# Mutating a nanobody against the DjlA N-terminal domain

The target was a co-chaperone DjlA N-terminal domain-containing protein from Cytophagales.

Target sequence: MKNKEQGLACFRNIYKIAVADGYLVREEKEMLLETGQRMGVSRTQARDIMNKINHLDFIIPDEYNEQMEHLEYIIRMMMVDHEIHDREYELCYAFAKKIGRNEVILQRIIDKVSKEMSVLY

Starting nanobody, numbered sequentially like the target: QVQLQESGGGLEQPGGSLRLSCATSGVLLGTAHVGWYRQAPGKQRELVATFLGSRKIKYADFVEGRFTISRDNAKNTVYLQMNGLRPEDTAVYYCHAVVLSFSPPSWVQYWGQGTQVTVSS

In silico complex, binder last:
Amino acid sequence: MKNKEQGLACFRNIYKIAVADGYLVREEKEMLLETGQRMGVSRTQARDIMNKINHLDFIIPDEYNEQMEHLEYIIRMMMVDHEIHDREYELCYAFAKKIGRNEVILQRIIDKVSKEMSVLY
Amino acid sequence: QVQLQESGGGLEQPGGSLRLSCATSGVLLGTAHVGWYRQAPGKQRELVATFLGSRKIKYADFVEGRFTISRDNAKNTVYLQMNGLRPEDTAVYYCHAVVLSFSPPSWVQYWGQGTQVTVSS
Repeated sequence: MKNKEQGLACFRNIYKIAVADGYLVREEKEMLLETGQRMGVSRTQARDIMNKINHLDFIIPDEYNEQMEHLEYIIRMMMVDHEIHDREYELCYAFAKKIGRNEVILQRIIDKVSKEMSVLY
Repeated sequence: QVQLQESGGGLEQPGGSLRLSCATSGVLLGTAHVGWYRQAPGKQRELVATFLGSRKIKYADFVEGRFTISRDNAKNTVYLQMNGLRPEDTAVYYCHAVVLSFSPPSWVQYWGQGTQVTVSS
């Protein structure tokens, strides 16, 4: 069972990345609400986060392993369409800096994910 | 739990049409790759068409505008409209998803059971 605080933090960080380069249409928002439910985030909590994103900073987990899992997850979200958009990159970089990592580590994860995706197509 | 279920295959004449359906469960369509691969006898599985996240679509070159991928978010269903069928389109068509796992972060692939498409003269 996922810790409720971890689910909220993860959903918030994911949403912040998802809206970095623009507008989510209604259908995409519904899909994110469903993703949130699987993380233990109620639809009400998710909508509250989505309505207030411009006032929210990243939530940094205390544990190293959680920090790295969140970083990798948001990088994978950034790369879902096989492209790296400037605003999303800036947010992933900001998260990496907040957890004491640097551009080298960020790029290593990007390279890993890119290689994984290239063998799919 | 991710599940993919194909339907809509069958026997068709050259120049004919078929529409394949892939009913999905456990997949957030806007954050995943969901689409179609095919495998003809004695050949390797090859991409036909796929959504890459919420908006981006990739088609294989051999499609040449004959097939169209689409989706119905309310039904969690992805479709492949196949027009101008040719004998070389004869294959088992598989629904394929690439889903972002949360813990640990990774791309996880899922495959349907396949639906046979046969085009004969």

All structures and outcomes here were computed, and none was tested experimentally.

## The three CDR loops

The first variant changed the nanobody's Gly26 to Ala (CDR1), Ser54 to Phe (CDR2) and Val98 to Ser (CDR3). Gly26 had grazed target Arg38, Ser54 had no stable partner, and Val98 had rested on target Leu120. The set was predicted to be harmless, and the starting design remained the baseline, the best design so far. Phe54 lay against target Leu24, Glu28, Met31 and Leu32, but Ser98 hardly reached Leu120, so gains and losses may have cancelled.

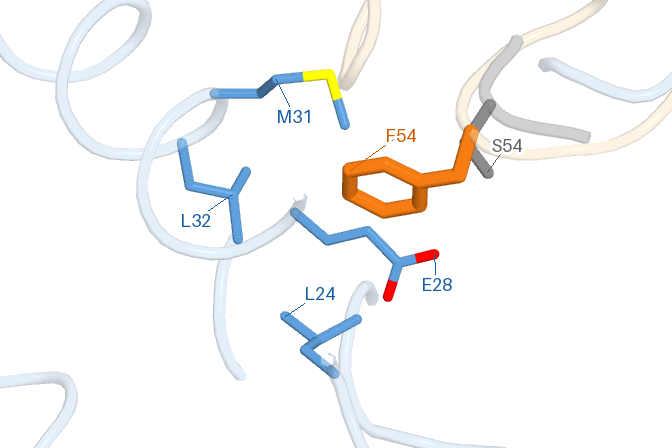
Ser54 to Phe, with the old side chain in gray, the new one in orange, and target Leu24, Glu28, Met31 and Leu32 in blue. Here and below, any dashes link polar atoms that lie close in one sampled model; only those that persist from model to model count as bonds in the text.

Next came His33 to Tyr, Leu100 to Thr and Ser106 to Tyr. His33 had hydrogen-bonded to target Tyr121 and the Val80 backbone, Leu100 had lain against target Tyr73, Arg76 and Met77, and Ser106 had brushed Arg76. These mutations were predicted to impair binding and were discarded. No reliable pose emerged; tyrosine may have crowded position 33, while threonine offered less nonpolar surface than leucine.

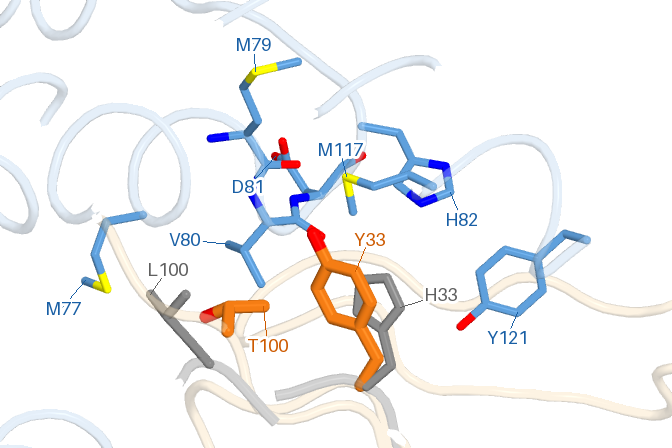
His33 to Tyr and Leu100 to Thr, overlaid on the earlier pose near target Met77, Val80, His82 and Tyr121.

Thr31 to Ile, Ser54 to Ala and Arg55 to Ile involved one residue that skimmed target Met77 and Val80 and two CDR2 residues without lasting contacts. Predicted binding was essentially unchanged, and the baseline stood. Ala54 met target Glu28, but both isoleucines stayed peripheral, probably burying too little to help.

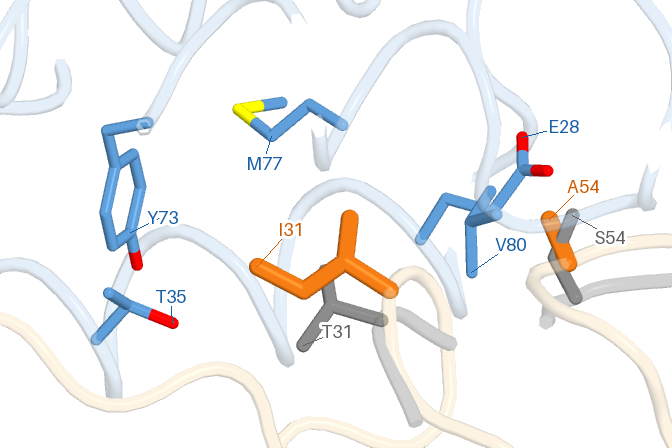
Thr31 to Ile and Ser54 to Ala, with target Glu28, Met77 and Val80.

## CDR3 and the face around target Tyr73

Ala32 to Pro in CDR1 was combined with Ser103 to Thr and Pro104 to Arg in CDR3. Ala32 had lightly touched target Val80, and the other two target Glu69. This variant was predicted to improve binding and became the baseline. Pro32 settled against Val80, and although Thr103 and Arg104 only grazed target Tyr73, the backbones of nanobody Ser101 and Pro105 gained hydrogen bonds to target Tyr73 and Arg76, respectively. Because proline restricts the backbone, adding one and removing another may have reshaped the loops, though no mutation could be credited alone.

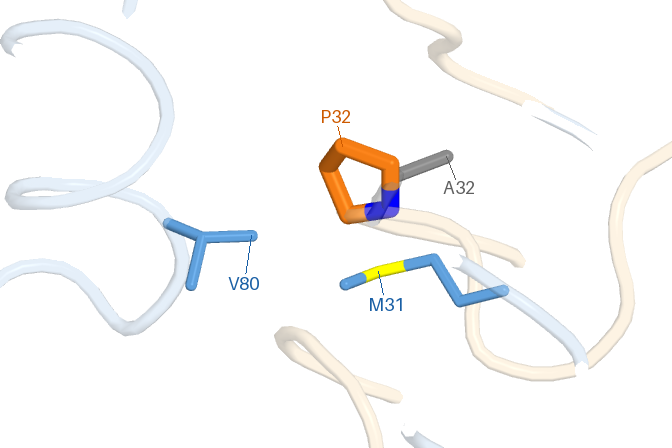
Ala32 to Pro, with target Met31 and Val80.

Another variant carried Ser101 to Trp, Pro105 to Glu and Trp107 to Glu. Besides the backbone bonds just described, Pro105 had contacted target Glu69, Glu72 and Tyr73, and Trp107 had covered target Arg76, Val113 and Met117. It was predicted to be very harmful and was dropped. The nanobody could not be placed with confidence, plausibly because two rings suited to packing had given way to negative charges beside an already acidic surface.

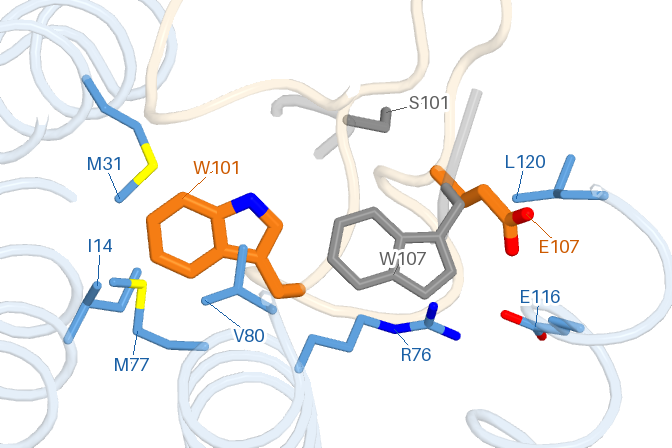
Ser101 to Trp and Trp107 to Glu, overlaid on the earlier pose near target Arg76, Met77 and Glu116.

Pro32 to Thr and Pro105 to Arg replaced the rings lying on target Val80 and Tyr73. Together they were predicted to impair binding severely, leaving the baseline in place. Again the pose was uncertain. Since both charges at position 105 had appeared in unfavorable variants, proline's shape may have mattered more than electrostatics.

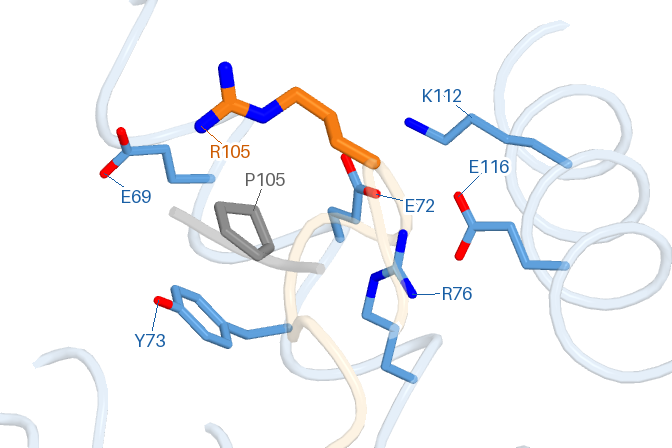
Pro105 to Arg, overlaid on the earlier pose among target Glu69, Glu72, Tyr73 and Arg76.

## CDR2 and the loop at target Asp81

Lys56 to Ile was tested with Leu100 to Tyr and Ser106 to Met. Lys56 had formed a salt bridge with target Glu83 and a hydrogen bond to the Asp81 backbone; Leu100 had contacted target Tyr73 and Arg76, which Ser106 also brushed. The prediction was for much weaker binding, so none was kept. No dependable pose was found. Isoleucine could supply neither of lysine's polar bonds, and tyrosine may have fitted the leucine site poorly.

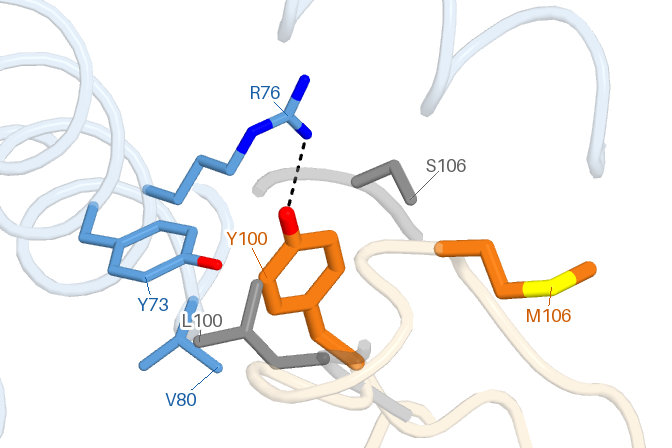
Leu100 to Tyr and Ser106 to Met, with target Tyr73, Arg76 and Val80.

The following variant made Gly26 to Asp, Leu28 to Arg and Lys56 to Arg. The Gly26 backbone had hydrogen-bonded to target Arg38, Leu28 had skirted target Met31, Glu34 and Thr35, and Lys56 had held target Asp81 and Glu83. Predicted to be harmful, it was set aside. Arg56 preserved lysine's interactions and Arg28 gained a salt bridge to target Glu34, but the bond to Arg38 disappeared, as did nanobody His33's hold on target Tyr121. An exposed salt bridge may have been poor compensation.

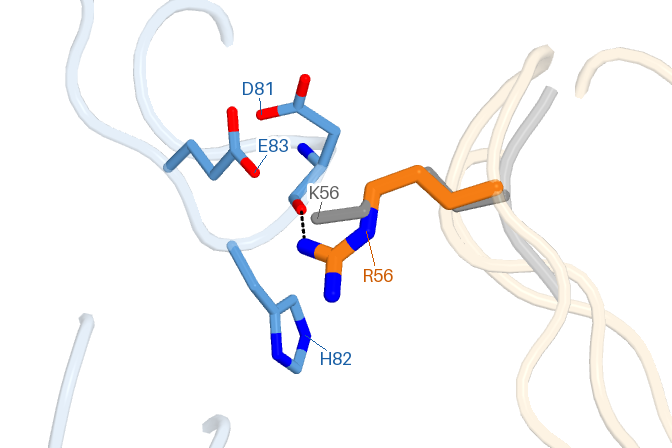
Lys56 to Arg, with target Asp81, His82 and Glu83.

Leu29 to Asp altered a CDR1 residue at the edge of target Glu30 and Met31, while Lys56 to Gly removed the side chain bonded to target Asp81 and Glu83. The pair was predicted to impair binding greatly and was not retained. With no trustworthy pose, charge repulsion at position 29 and lost polar bonds at 56 were both possible explanations.

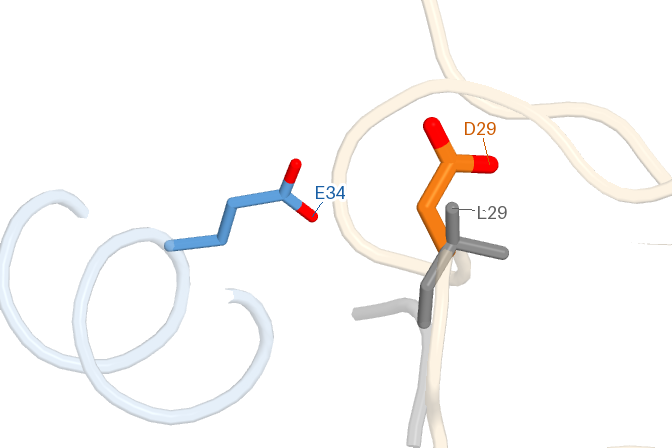
Leu29 to Asp, with target Glu34.

Ser54 to Asp, Ser101 to Asn and Ser106 to Leu replaced three serines. In this baseline, Ser54 hydrogen-bonded to target Glu28 and touched Glu27, the Ser101 backbone bonded to target Tyr73, and Ser106 grazed target Arg76. The variant was predicted to be strongly harmful and was abandoned. Its pose was unresolved, but the two glutamates could have repelled aspartate at a position that had tolerated uncharged Phe and Ala.

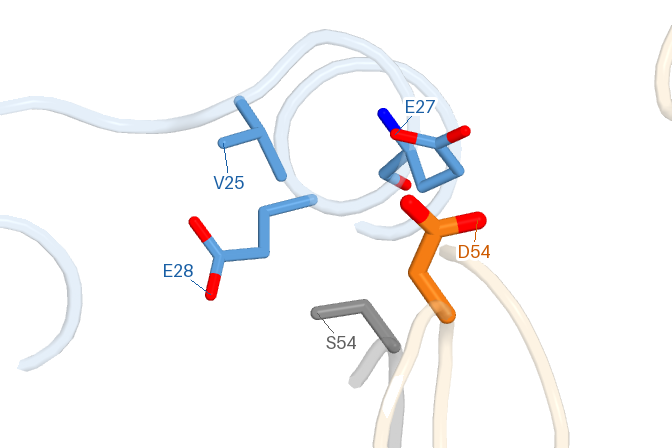
Ser54 to Asp, overlaid on the earlier pose near target Val25, Glu27 and Glu28.

Lys56 to His and Ile57 to Thr changed the partner of target Asp81 and Glu83 and a neighbor with no regular contact. They were predicted to be helpful, and both entered the baseline. His56 hydrogen-bonded to Glu83, while Thr57 stayed clear of the target. Elsewhere, nanobody Leu29 reached target Leu32 and Met77, and the Pro32 backbone bonded to target His82. The salt bridge was thus dispensable, and a shorter polar residue may have let CDR1 seat more closely.

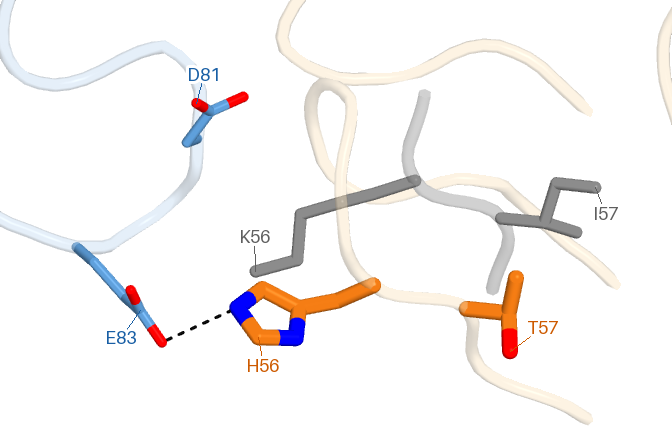
Lys56 to His and Ile57 to Thr, with target Asp81 and Glu83.

## CDR1 and the surface from target Met31 to Tyr121

Leu28 to Val, Pro32 to Arg and Arg104 to Tyr followed. Leu28 had grazed target Met31, Pro32 had engaged target Val80 and His82, and the Arg104 backbone had bonded to target Tyr73. Binding was predicted to be far poorer, and the baseline was kept. No convincing pose formed. Like threonine before it, arginine lacked the compact ring that may have held position 32 in place.

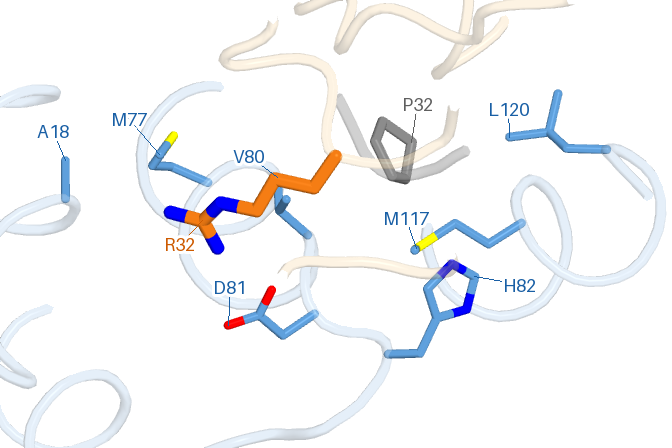
Pro32 to Arg, overlaid on the earlier pose near target Met77, Val80 and His82.

Leu29 to Ser was joined by Leu52 to Asp and Thr103 to Val. Leu29 had nestled among target Ile14, Leu32, Thr35 and Met77, Leu52 had lain on target His82 and Tyr121, and Thr103 had brushed target Lys2 and Tyr73. This set was predicted to impair binding sharply and was rejected. Ser29 scarcely touched the target, and Asp52 put a charge against the same two rings. Lost hydrophobic burial was the likely cost, consistent with the earlier Asp29 variant.

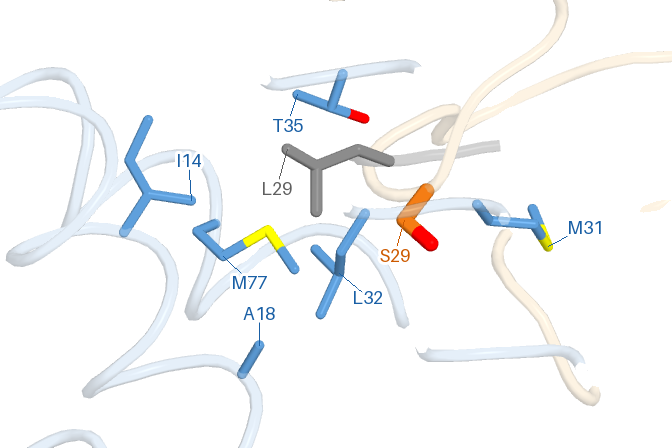
Leu29 to Ser, with target Ile14, Leu32, Thr35 and Met77.

In the variant with Val27 to Phe, His33 to Ala and Val99 to Ile, neither valine had held a steady contact, whereas His33 had leaned on target Tyr121. The three were predicted to improve binding and were carried forward. Phe27 reached target Met31, Ala33 only brushed Tyr121, and Ile99 remained out of contact. Aromatic packing on methionine may have helped, and the earlier Tyr33 variant also fitted a preference for less bulk at 33.

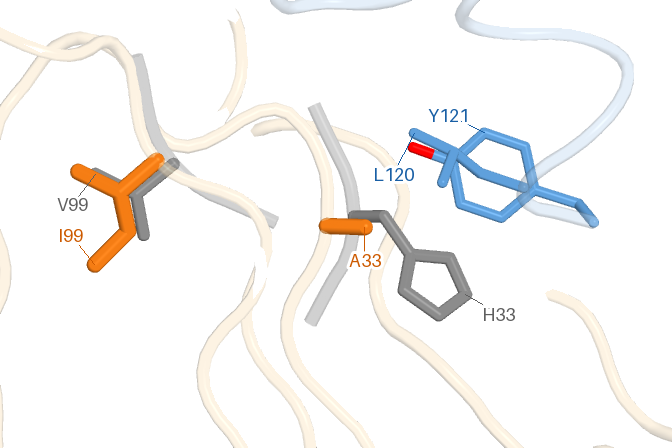
His33 to Ala and Val99 to Ile, with target Leu120 and Tyr121.

Thr31 to Pro, Ser54 to Met and Arg104 to Ile affected a slight contact with target Val80, side-chain and backbone bonds to target Asp81, and a backbone bond to target Tyr73, respectively. They were predicted to be highly harmful and were not adopted. The backbone bonds survived, but the Ser54 hydroxyl bond and the contact of nanobody Phe27 with target Met31 were lost. These modest changes did not fully explain so large a decline.

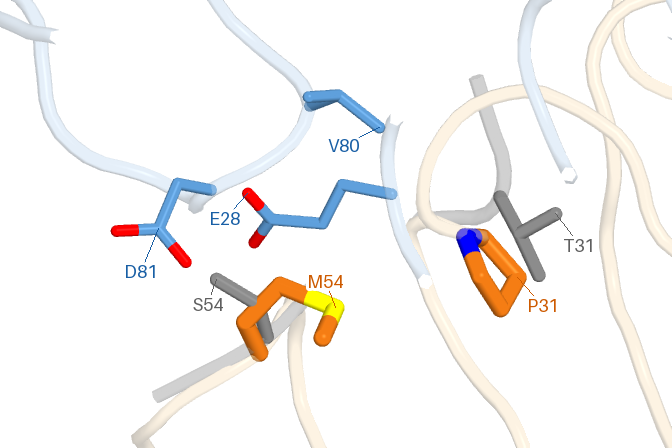
Ser54 to Met and Thr31 to Pro, with target Glu28, Val80 and Asp81.

## The interface as a whole

The best design carried Phe27, Pro32, Ala33, His56, Thr57, Ile99, Thr103 and Arg104. It was predicted to bind far better than the starting nanobody, with moderate confidence in the modelled interface.

Final sequence: QVQLQESGGGLEQPGGSLRLSCATSGFLLGTPAVGWYRQAPGKQRELVATFLGSRHTKYADFVEGRFTISRDNAKNTVYLQMNGLRPEDTAVYYCHAVILSFTRPSWVQYWGQGTQVTVSS

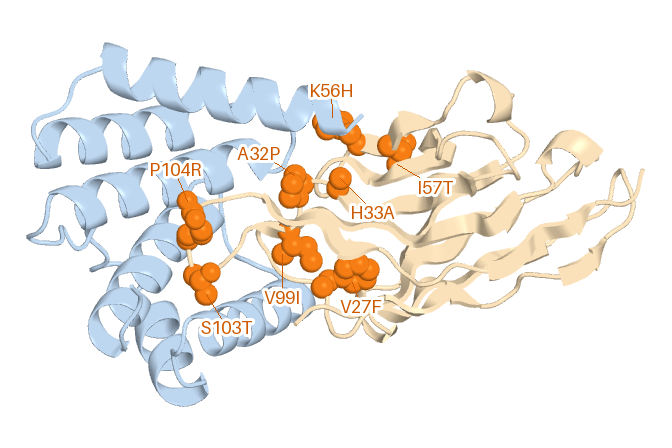
The final complex, with the target in pale blue, the nanobody in pale orange and side chains that differ from the start as orange spheres.

Mutations were always grouped, so preferences at single positions remained inferences. In CDR3, the predictions favored keeping nonpolar side chains: Leu100 and Pro105 around target Tyr73, Phe102 on target Arg38 and Met39, and Trp107 on target Val113 and Met117. Backbone hydrogen bonds to target Tyr73 and Arg76 supported this packing. In CDR1, they favored Phe27 and Leu29 on the patch of target Met31, Leu32 and Met77, proline at 32 and a small residue at 33. In CDR2, they favored Leu52 against target His82 and Tyr121, Ser54 beside target Asp81, and histidine at 56, although its bond to Glu83 did not persist in the final model. Nanobody Tyr37, Val98 and Gln109 held target Leu120.

The predictions disfavored acidic residues at nanobody positions 29, 52, 54, 105 and 107, replacement of Pro32, Leu100 or Pro105, larger residues at 101 or 106, and Ile or Gly at 56. Overall, they favored hydrophobic fit and backbone hydrogen bonds over added salt bridges.